Substitutions in a minibinder against an archaeal iron-sulfur subunit

The site posed the problem of gripping a surface made largely of loops and short stretches of helix, where cysteines and hydrophobic side chains lay among polar groups that needed hydrogen-bond partners. The target was the iron-sulfur subunit of L-aspartate semialdehyde sulfurtransferase from Methanocaldococcus jannaschii, and the binder was a helical protein of 77 residues. All structures and binding outcomes came from computation, and none was measured.

Target sequence: MRKRVYYWTDSEHINKPVISDTILNTGVKINILKAKVEPQEAFLILELFGSKETIEKALNYLSKFGEVEEISKVIKRDLEKCVHCGCCITQCPINVIYMDEDYNVVFKEEDCVGCKNCLKACPFKAIEIFE

Starting binder: SSLEARIRAEMEMMVDENARFLVEEQGERLTEEKLELQIKHNTGYGIKQYGLSEEAARRIAREVAEERYRAWREAHQ

Predicted complex (target, then binder):
């Protein structure tokens, strides 16, 4: 089973080895899809692998040292409004959008984490995100 | 022509918005790889939205992207 979450830590917990302790305490496997670390906080996008029970234990442990938000958003593109300009590609932090050889913009929707950067950037308002 | 001027203005807007994001929000440099990607995206726009030949679209896209990248690099050195 796989689950993706946003994870935020503040200055009180940024020095703690939360990720390694979570793995050791629960047995969850964690892939880090994105990390942005500042002096006062860290923002992570995590991918957790395990049984439903293991993942729930890991989320509970992580929440003791930061804030967890599950990613369940669905991204959709209105193909009548989309003009394949590619503005969204640059703004995707995990590279789920690309341009193919025919100049069509392609979304790997199942890999999307719902950050809304592409929605904000689209000059033709062709992108929607549903929860 | 006035059509080409409109196309250039729209491509300039696209380049500037992406450059602003890369430089001001992400703290990244405007590399040659990013320039070529921007040219590809604007080329596709010219073809799909205005029916330009690939050669015409790429020429305009390259001229615009190179001009705007130069301006951004000079302003943010």
């Amino acid at each position: 089973m796989r689950k993706r979450v946003y994870y935020w830590t503040d200055s009180e917990h940024i020095n703690k080895p939360v990720i390694s302790d979570t793995i050791l305490n629960t047995g969850v496997k964690i892939n880090i899809l994105k990390a942005k670390v500042e002096p006062q906080e860290a923002f992570l996008i995590l991918e957790l692998f395990g049984s439903k029970e293991t993942i729930e234990k890991a989320l509970n442990y992580l929440s003791k040292f930061g804030e967890v938000e599950e990613i369940s958003k669905v991204i959709k593109r209105d193909l009548e409004k989309c003009v394949h300009c590619g503005c969204c590609i640059t703004q995707c932090p995990i590279n789920v959008i690309y341009m193919d050889e025919d100049y069509n913009v392609v979304f790997k929707e199942e890999d999307c984490v719902g950050c809304k950067n592409c929605l904000k950037a689209c000059p033709f308002k062709a992108i929607e995100i549903f929860e | 022509s006035s059509l080409e001027a409109r196309i250039r203005a729209e491509m300039e807007m696209m380049v500037d918005e992406n450059a602003r994001f890369l430089v001001e929000e992400q703290g990244e440099r405007l590399t040659e790889e990013k320039l070529e990607l921007q040219i590809k995206h604007n080329t596709g726009y010219g073809i799909k939205q205005y029916g330009l030949s690939e050669e015409a679209a790429r020429r305009i896209a390259r001229e615009v992207a190179e001009e705007r990248y130069r301006a951004w690099r000079e302003a943010h050195q």

At the start, binder helix 1 lay against target C85, C87, T90 and Q91. Helix 2 covered the target loop from V83 to G86 and reached target M99, Y103 and N104, while helix 3 touched target Y103. Each mutant was compared with its parent, the best design at that point. Residues below belong to the binder unless marked as the target's.

1. T43L+G44V altered neighbours in helix 2, where T43 rested on target Y103 and G44 grazed the same ring. As a result of the pair, predicted affinity decreased, and the starting design remained the parent. The mutant could not be placed reliably on the target. A branched side chain in place of glycine may have crowded the interface, but neither substitution was tested alone.

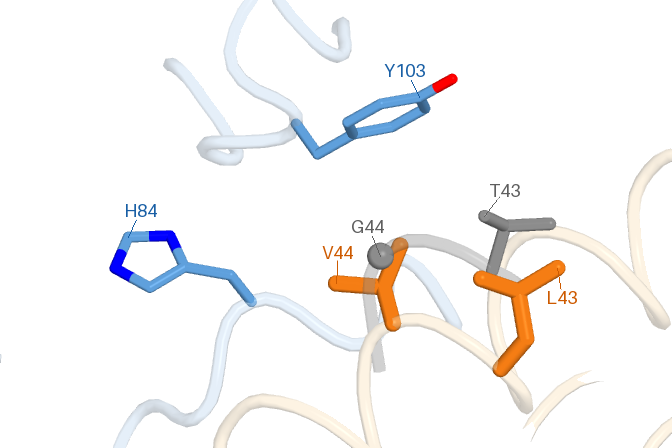
T43L+G44V beside target H84 and Y103, with old side chains in gray, new ones in orange and target residues in blue. The close-ups each come from a single predicted structure, whose polar contacts are dashed; a bond that most other predictions lack is treated as absent in the text.

2. M14F+H41L replaced M14, which touched target C85 and C87, and H41, which lay on target G86, I89 and M99. Introducing them raised predicted affinity, and this mutant became the parent. F14 kept the cysteines and reached target P123 and F124, while L41 retained the histidine's partners. Q49 gained a hydrogen bond to the backbone of target V83. Fuller hydrophobic packing probably helped, though the credit could not be divided.

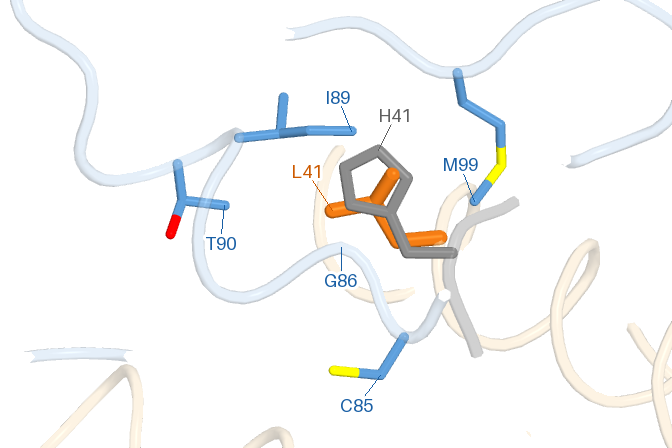
H41L among target C85, G86, I89, T90 and M99.

3. F14Y+Q26T added a hydroxyl to the ring on target C85, C87, P123 and F124, and shortened a residue that brushed target N117. On evaluation, the mutant was predicted to bind about as strongly as the parent, which was kept. Y14 held the same partners, suggesting that either six-membered aromatic ring fitted. A hydrogen bond from the T26 backbone to target K36 and a salt bridge from E28 to target K34 brought no net gain.

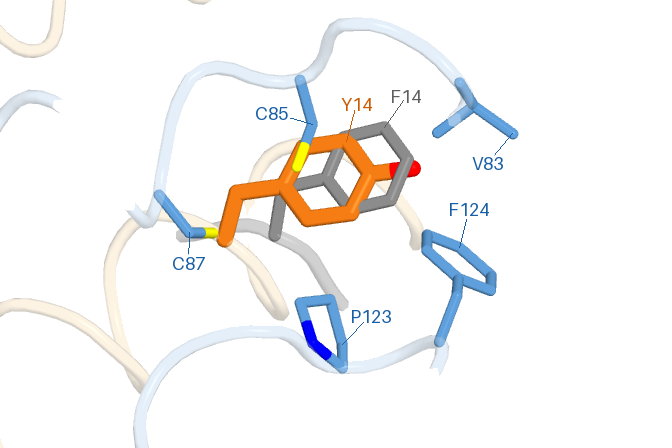
F14Y with target V83, C85, C87, P123 and F124.

4. V15T+R58E changed positions in helices 1 and 3 that had no lasting target contact in the parent. The pair made modelled binding no different and was not kept. Neither new residue engaged the target. N18 gained a hydrogen bond to target Q91 while M13 left target F124, among other small shifts that may have cancelled out.

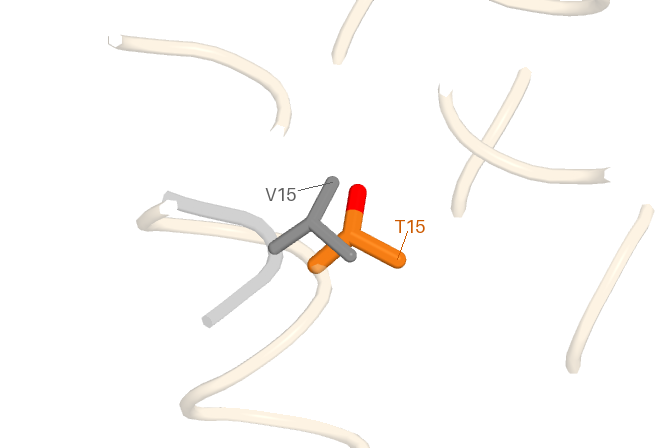
V15T, with no target residue near enough to be drawn.

5. Q38R+L41Q replaced Q38, which skimmed target T90, and L41, which sat on target G86, I89 and M99. The substitutions left predicted binding essentially unchanged, and the parent stood. R38 hydrogen-bonded to the backbone of target C85, and Q41 kept target G86 and M99 but lost I89. The added polar contact may have offset the reduced packing.

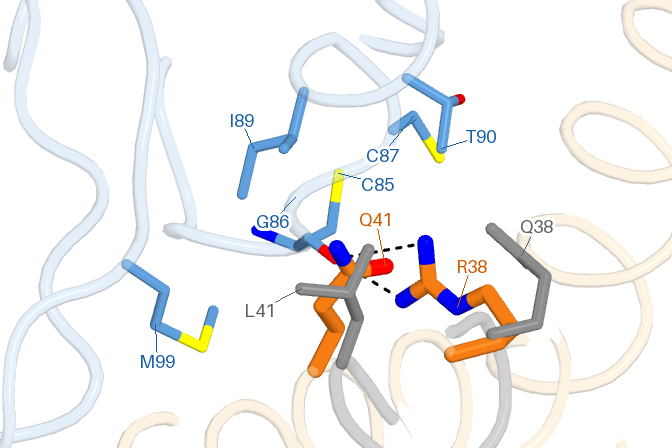
Q38R+L41Q near target C85, G86, I89, T90 and M99.

6. E17H+Q26R involved E17, then without a steady partner, and Q26, at the edge of target N117. When these were made, computed binding stayed put, and neither was retained. H17 met target P123 and hydrogen-bonded to the backbone of target A121, and R26 bonded to target Q91, while F21 left target N117. The new hydrogen bonds perhaps only repaid the cost of displacing water.

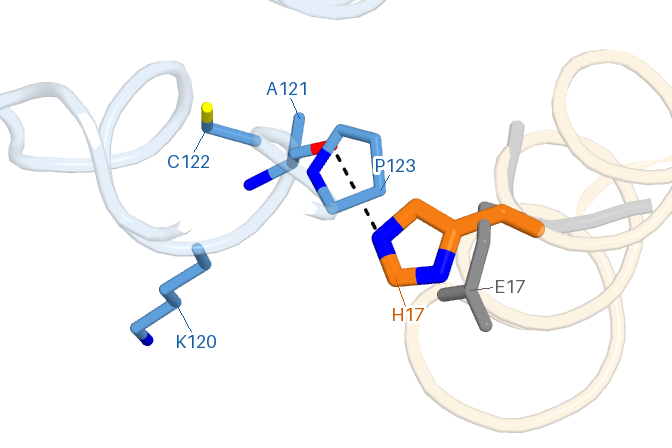
E17H beside target K120, A121, C122 and P123.

7. A9E+Q26R paired the same replacement of Q26, near target N117, with one at A9, which had no stable contact. As a result, predicted affinity held, and the parent was unchanged. E9 found no partner, and R26 only grazed target T90 and Q91. The arginine's earlier hydrogen bond did not recur, so it was probably a weak anchor.

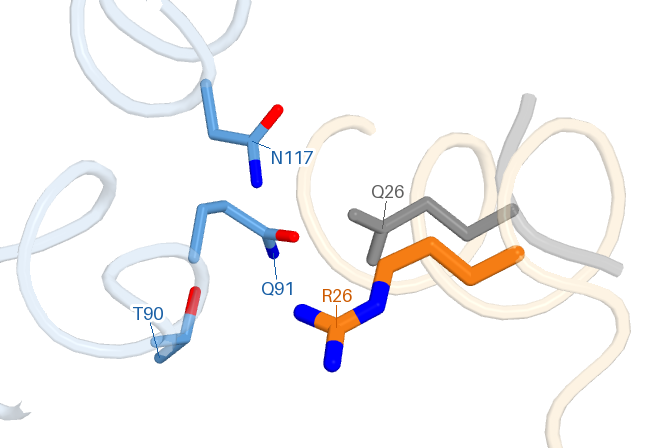
Q26R near target T90, Q91 and N117.

8. L37E+Y45F put a charge where L37 touched target T90 and removed the hydroxyl from a ring lying on target V83 and C85. Introducing the pair raised predicted affinity slightly, and both were carried forward. E37 made no steady contact, F45 kept the tyrosine's partners, and N18 gained a hydrogen bond to target Q91. Either the less polar ring or the rearrangement around target T90 and Q91 could have supplied the small gain.

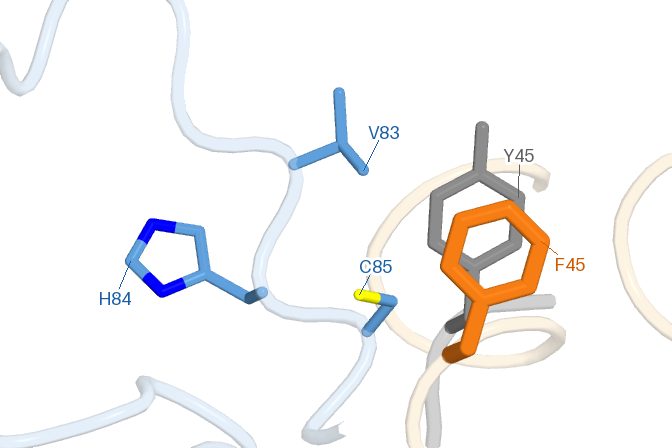
Y45F against target V83, H84 and C85.

9. F14L+K48V replaced the ring on target C85, C87, P123 and F124, along with a lysine that lay against target H84 and Y103 and hydrogen-bonded to target N104. Once evaluated, the mutant was predicted to bind far more weakly than the parent and was dropped. No dependable bound arrangement emerged. Both side chains had become shorter, and valine could not supply the lysine's hydrogen bond, so either might have been responsible.

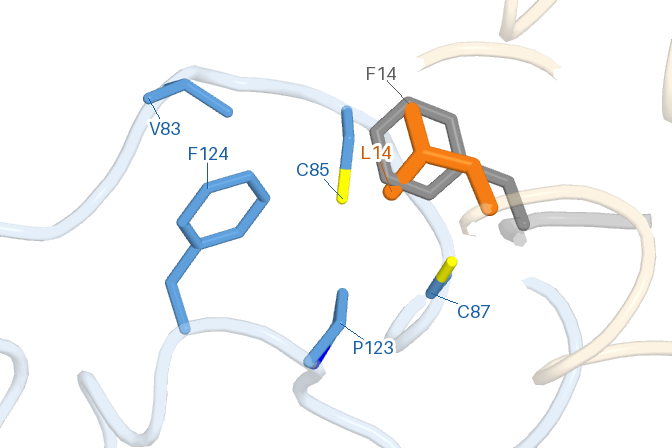
F14L with target V83, C85, C87, P123 and F124.

10. R6E+V15T changed two helix 1 residues, neither in steady contact with the target. The pair made predicted binding stronger, and the mutant became the parent. E6 and T15 also stayed clear of the target, and the contacts offered no explanation. V15T had brought no gain in mutant 4, which hinted at R6E, but its companion and parent had differed there.

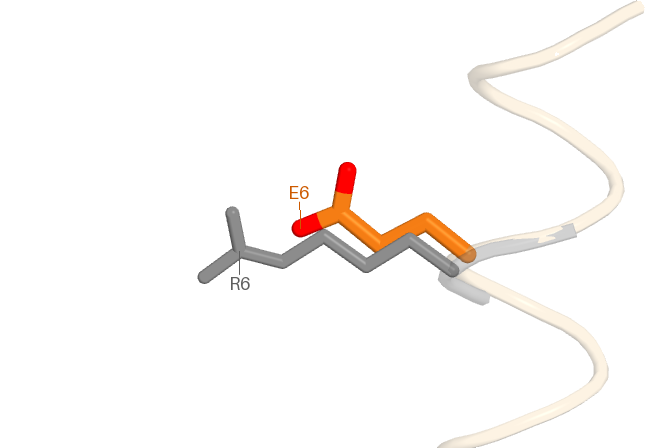
R6E, with no target residue close enough to show.

11. F14H+E17S replaced F14, on target C85, C87, P123 and F124, and E17, which in this parent hydrogen-bonded to target Q91. The substitutions greatly weakened modelled binding and were discarded. H14 retained only the cysteines, S17 scarcely reached target Q91, and N18 also lost its bond to that glutamine. A smaller, more polar ring and the broken hydrogen bonds were both plausible causes.

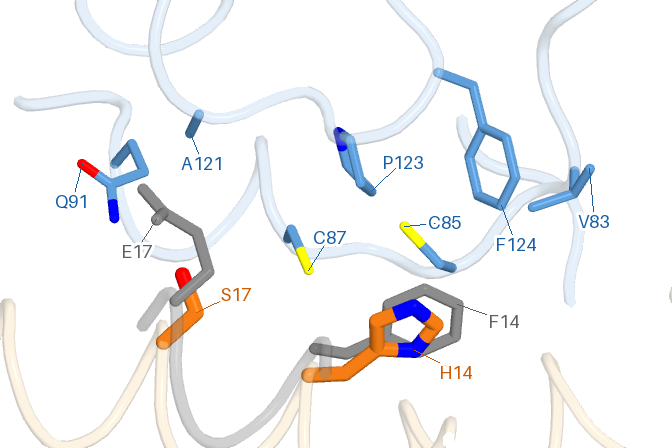
F14H+E17S near target C85, C87, Q91, P123 and F124.

12. L41Y+Q49Y placed tyrosines at L41, on target G86 and M99, and at Q49, which touched target V83 and bonded to its backbone. When both were made, predicted binding went down, and the parent stayed. Y41 added contact with target I89. Y49 still touched target V83 but lacked the hydrogen bond, and N18 lost its bond to target Q91. Extra bulk apparently did not compensate for those polar contacts.

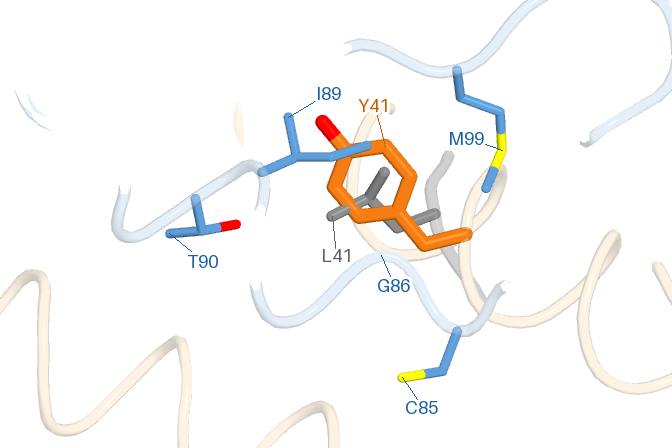
L41Y among target C85, G86, I89, T90 and M99.

13. Q26R+E54K added positive charge at two positions with no persistent target contact. As a result, computed affinity decreased sharply, and the mutant was set aside. R26 remained free and K54 settled on target Y103, while K48 lost packing against target N104 and helix 1 lost some of its own. Since Q26R had been tolerated in mutants 6 and 7, E54K was the likelier cause, perhaps by disturbing K48.

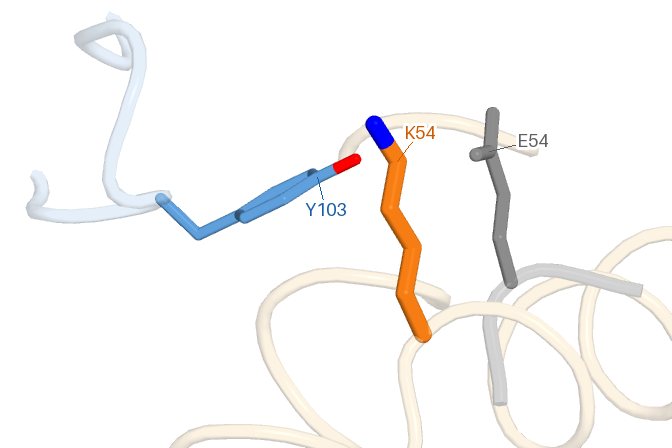
E54K beside target Y103.

14. F21N+G44Y removed a ring from target Q91 and installed one at G44, which lightly touched target M99 and Y103. Introducing them lowered predicted affinity greatly, and neither was kept. The complex was too uncertain for contacts to be read. As in mutant 1, a larger residue at position 44 may have lacked room, although the loss of F21 could also have mattered.

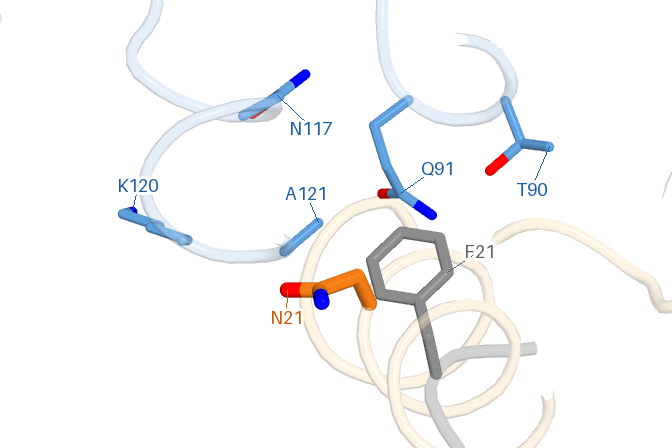
F21N near target T90, Q91, N117, K120 and A121.

15. K48Y+Q49L replaced the residues hydrogen-bonded to target N104 and the backbone of target V83, respectively. Evaluation predicted far weaker binding than for the parent, which was retained. Y48 still bonded to target N104, but L49 moved to target C85 and F124, and the whole binder shifted, taking F14 off target C85 and P123. The original pair probably helped hold the helices in register.

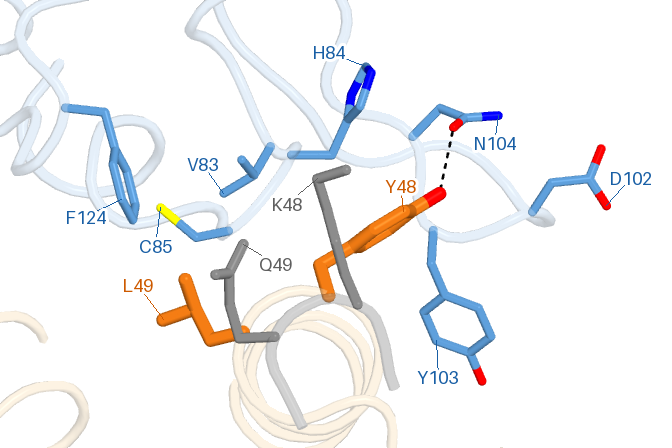
K48Y+Q49L, with the old binder overlaid on the new pose, near target V83, H84, C85, Y103, N104 and F124.

16. F14M+I60L restored methionine where F14 spanned target C85, C87, P123 and F124, and altered a helix 3 residue with no steady contact. The pair made predicted binding much weaker and was dropped. M14 reached only the cysteines, L60 stayed off the target, and Q49 lost its bond to target V83. The missing aromatic ring was the simplest explanation.

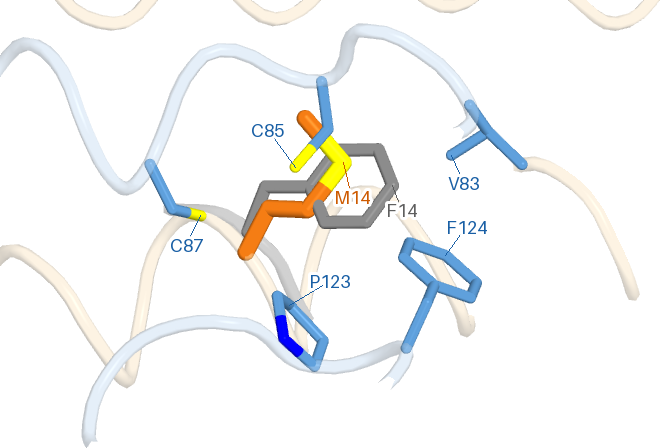
F14M with target V83, C85, C87, P123 and F124.

17. E17H+E37L replaced E17, bonded to target Q91, and returned the unengaged E37 to leucine. The substitutions weakened modelled binding, and the parent stood. H17 bonded to the backbone of target A121 and L37 regained target T90, but N18 lost its hydrogen bonds to target T90 and Q91. Disruption of this network seemed the likely cost, since E17H had been tolerated in mutant 6, before E17 took part in it.

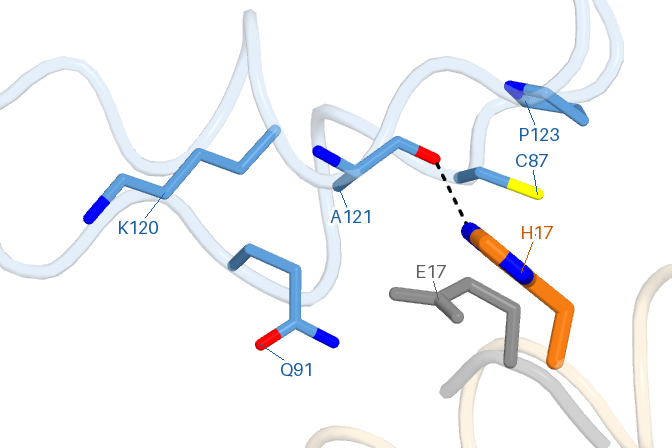
E17H near target C87, Q91, K120, A121 and P123.

18. F14M+E17H changed both the ring on target C85, C87, P123 and F124 and the glutamate bonded to target Q91. When they were made together, predicted binding went down steeply, and the parent was kept. M14 again touched only the cysteines. H17 bonded to the backbone of target K120 and A121, while N18 lost its bonds to target T90 and Q91. The new contacts apparently could not replace the lost packing and polar network.

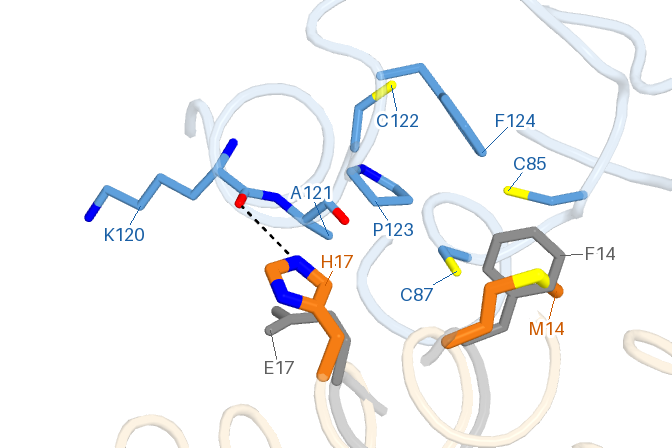
F14M+E17H near target C85, C87, K120, A121, P123 and F124.

The best design was mutant 10, which carried R6E+M14F+V15T+L37E+H41L+Y45F. It was predicted to bind far better than the starting design, and its interface was modelled with moderate confidence.

Final binder: SSLEAEIRAEMEMFTDENARFLVEEQGERLTEEKLEEQIKLNTGFGIKQYGLSEEAARRIAREVAEERYRAWREAHQ

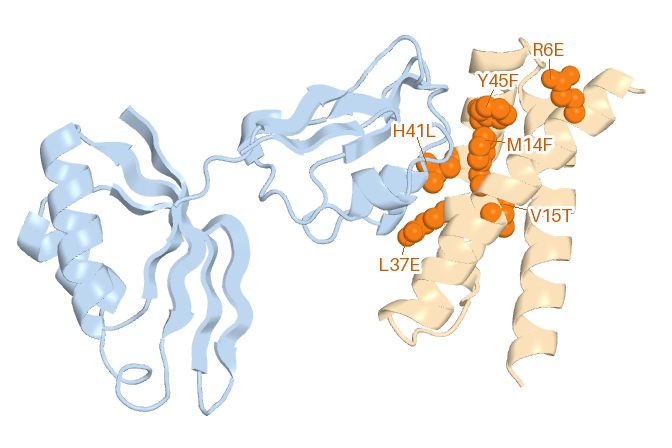
The final complex, with the target in pale blue, the binder in pale orange and side chains that differ from the start as orange spheres.

Because substitutions always came in pairs, the preferences of single positions remained inferences. On helix 1, the predictions favored a six-membered aromatic ring at position 14, bridging target C85 and C87 to target P123 and F124, with M13 alongside. Phenylalanine or tyrosine served, whereas every mutant that put leucine, histidine or methionine there fared far worse. They also favored E17 and N18 as hydrogen-bond partners for the target's T90 and Q91 patch, with F21 and L22 packed against it.

On helix 2, the predictions favored L41 on target G86 and M99, although glutamine was tolerated alongside Q38R. They favored an aromatic residue at position 45 over target V83 and C85, and the long polar side chains of K48 and Q49 for target N104 and the backbone of target V83. I47 covered target Y103 but was never varied. The changes to avoid, on these predictions, were enlarging G44, placing lysine at position 54, shrinking the ring at position 14, and trading the established hydrogen bonds for bulk or for new contacts at the rim of the site.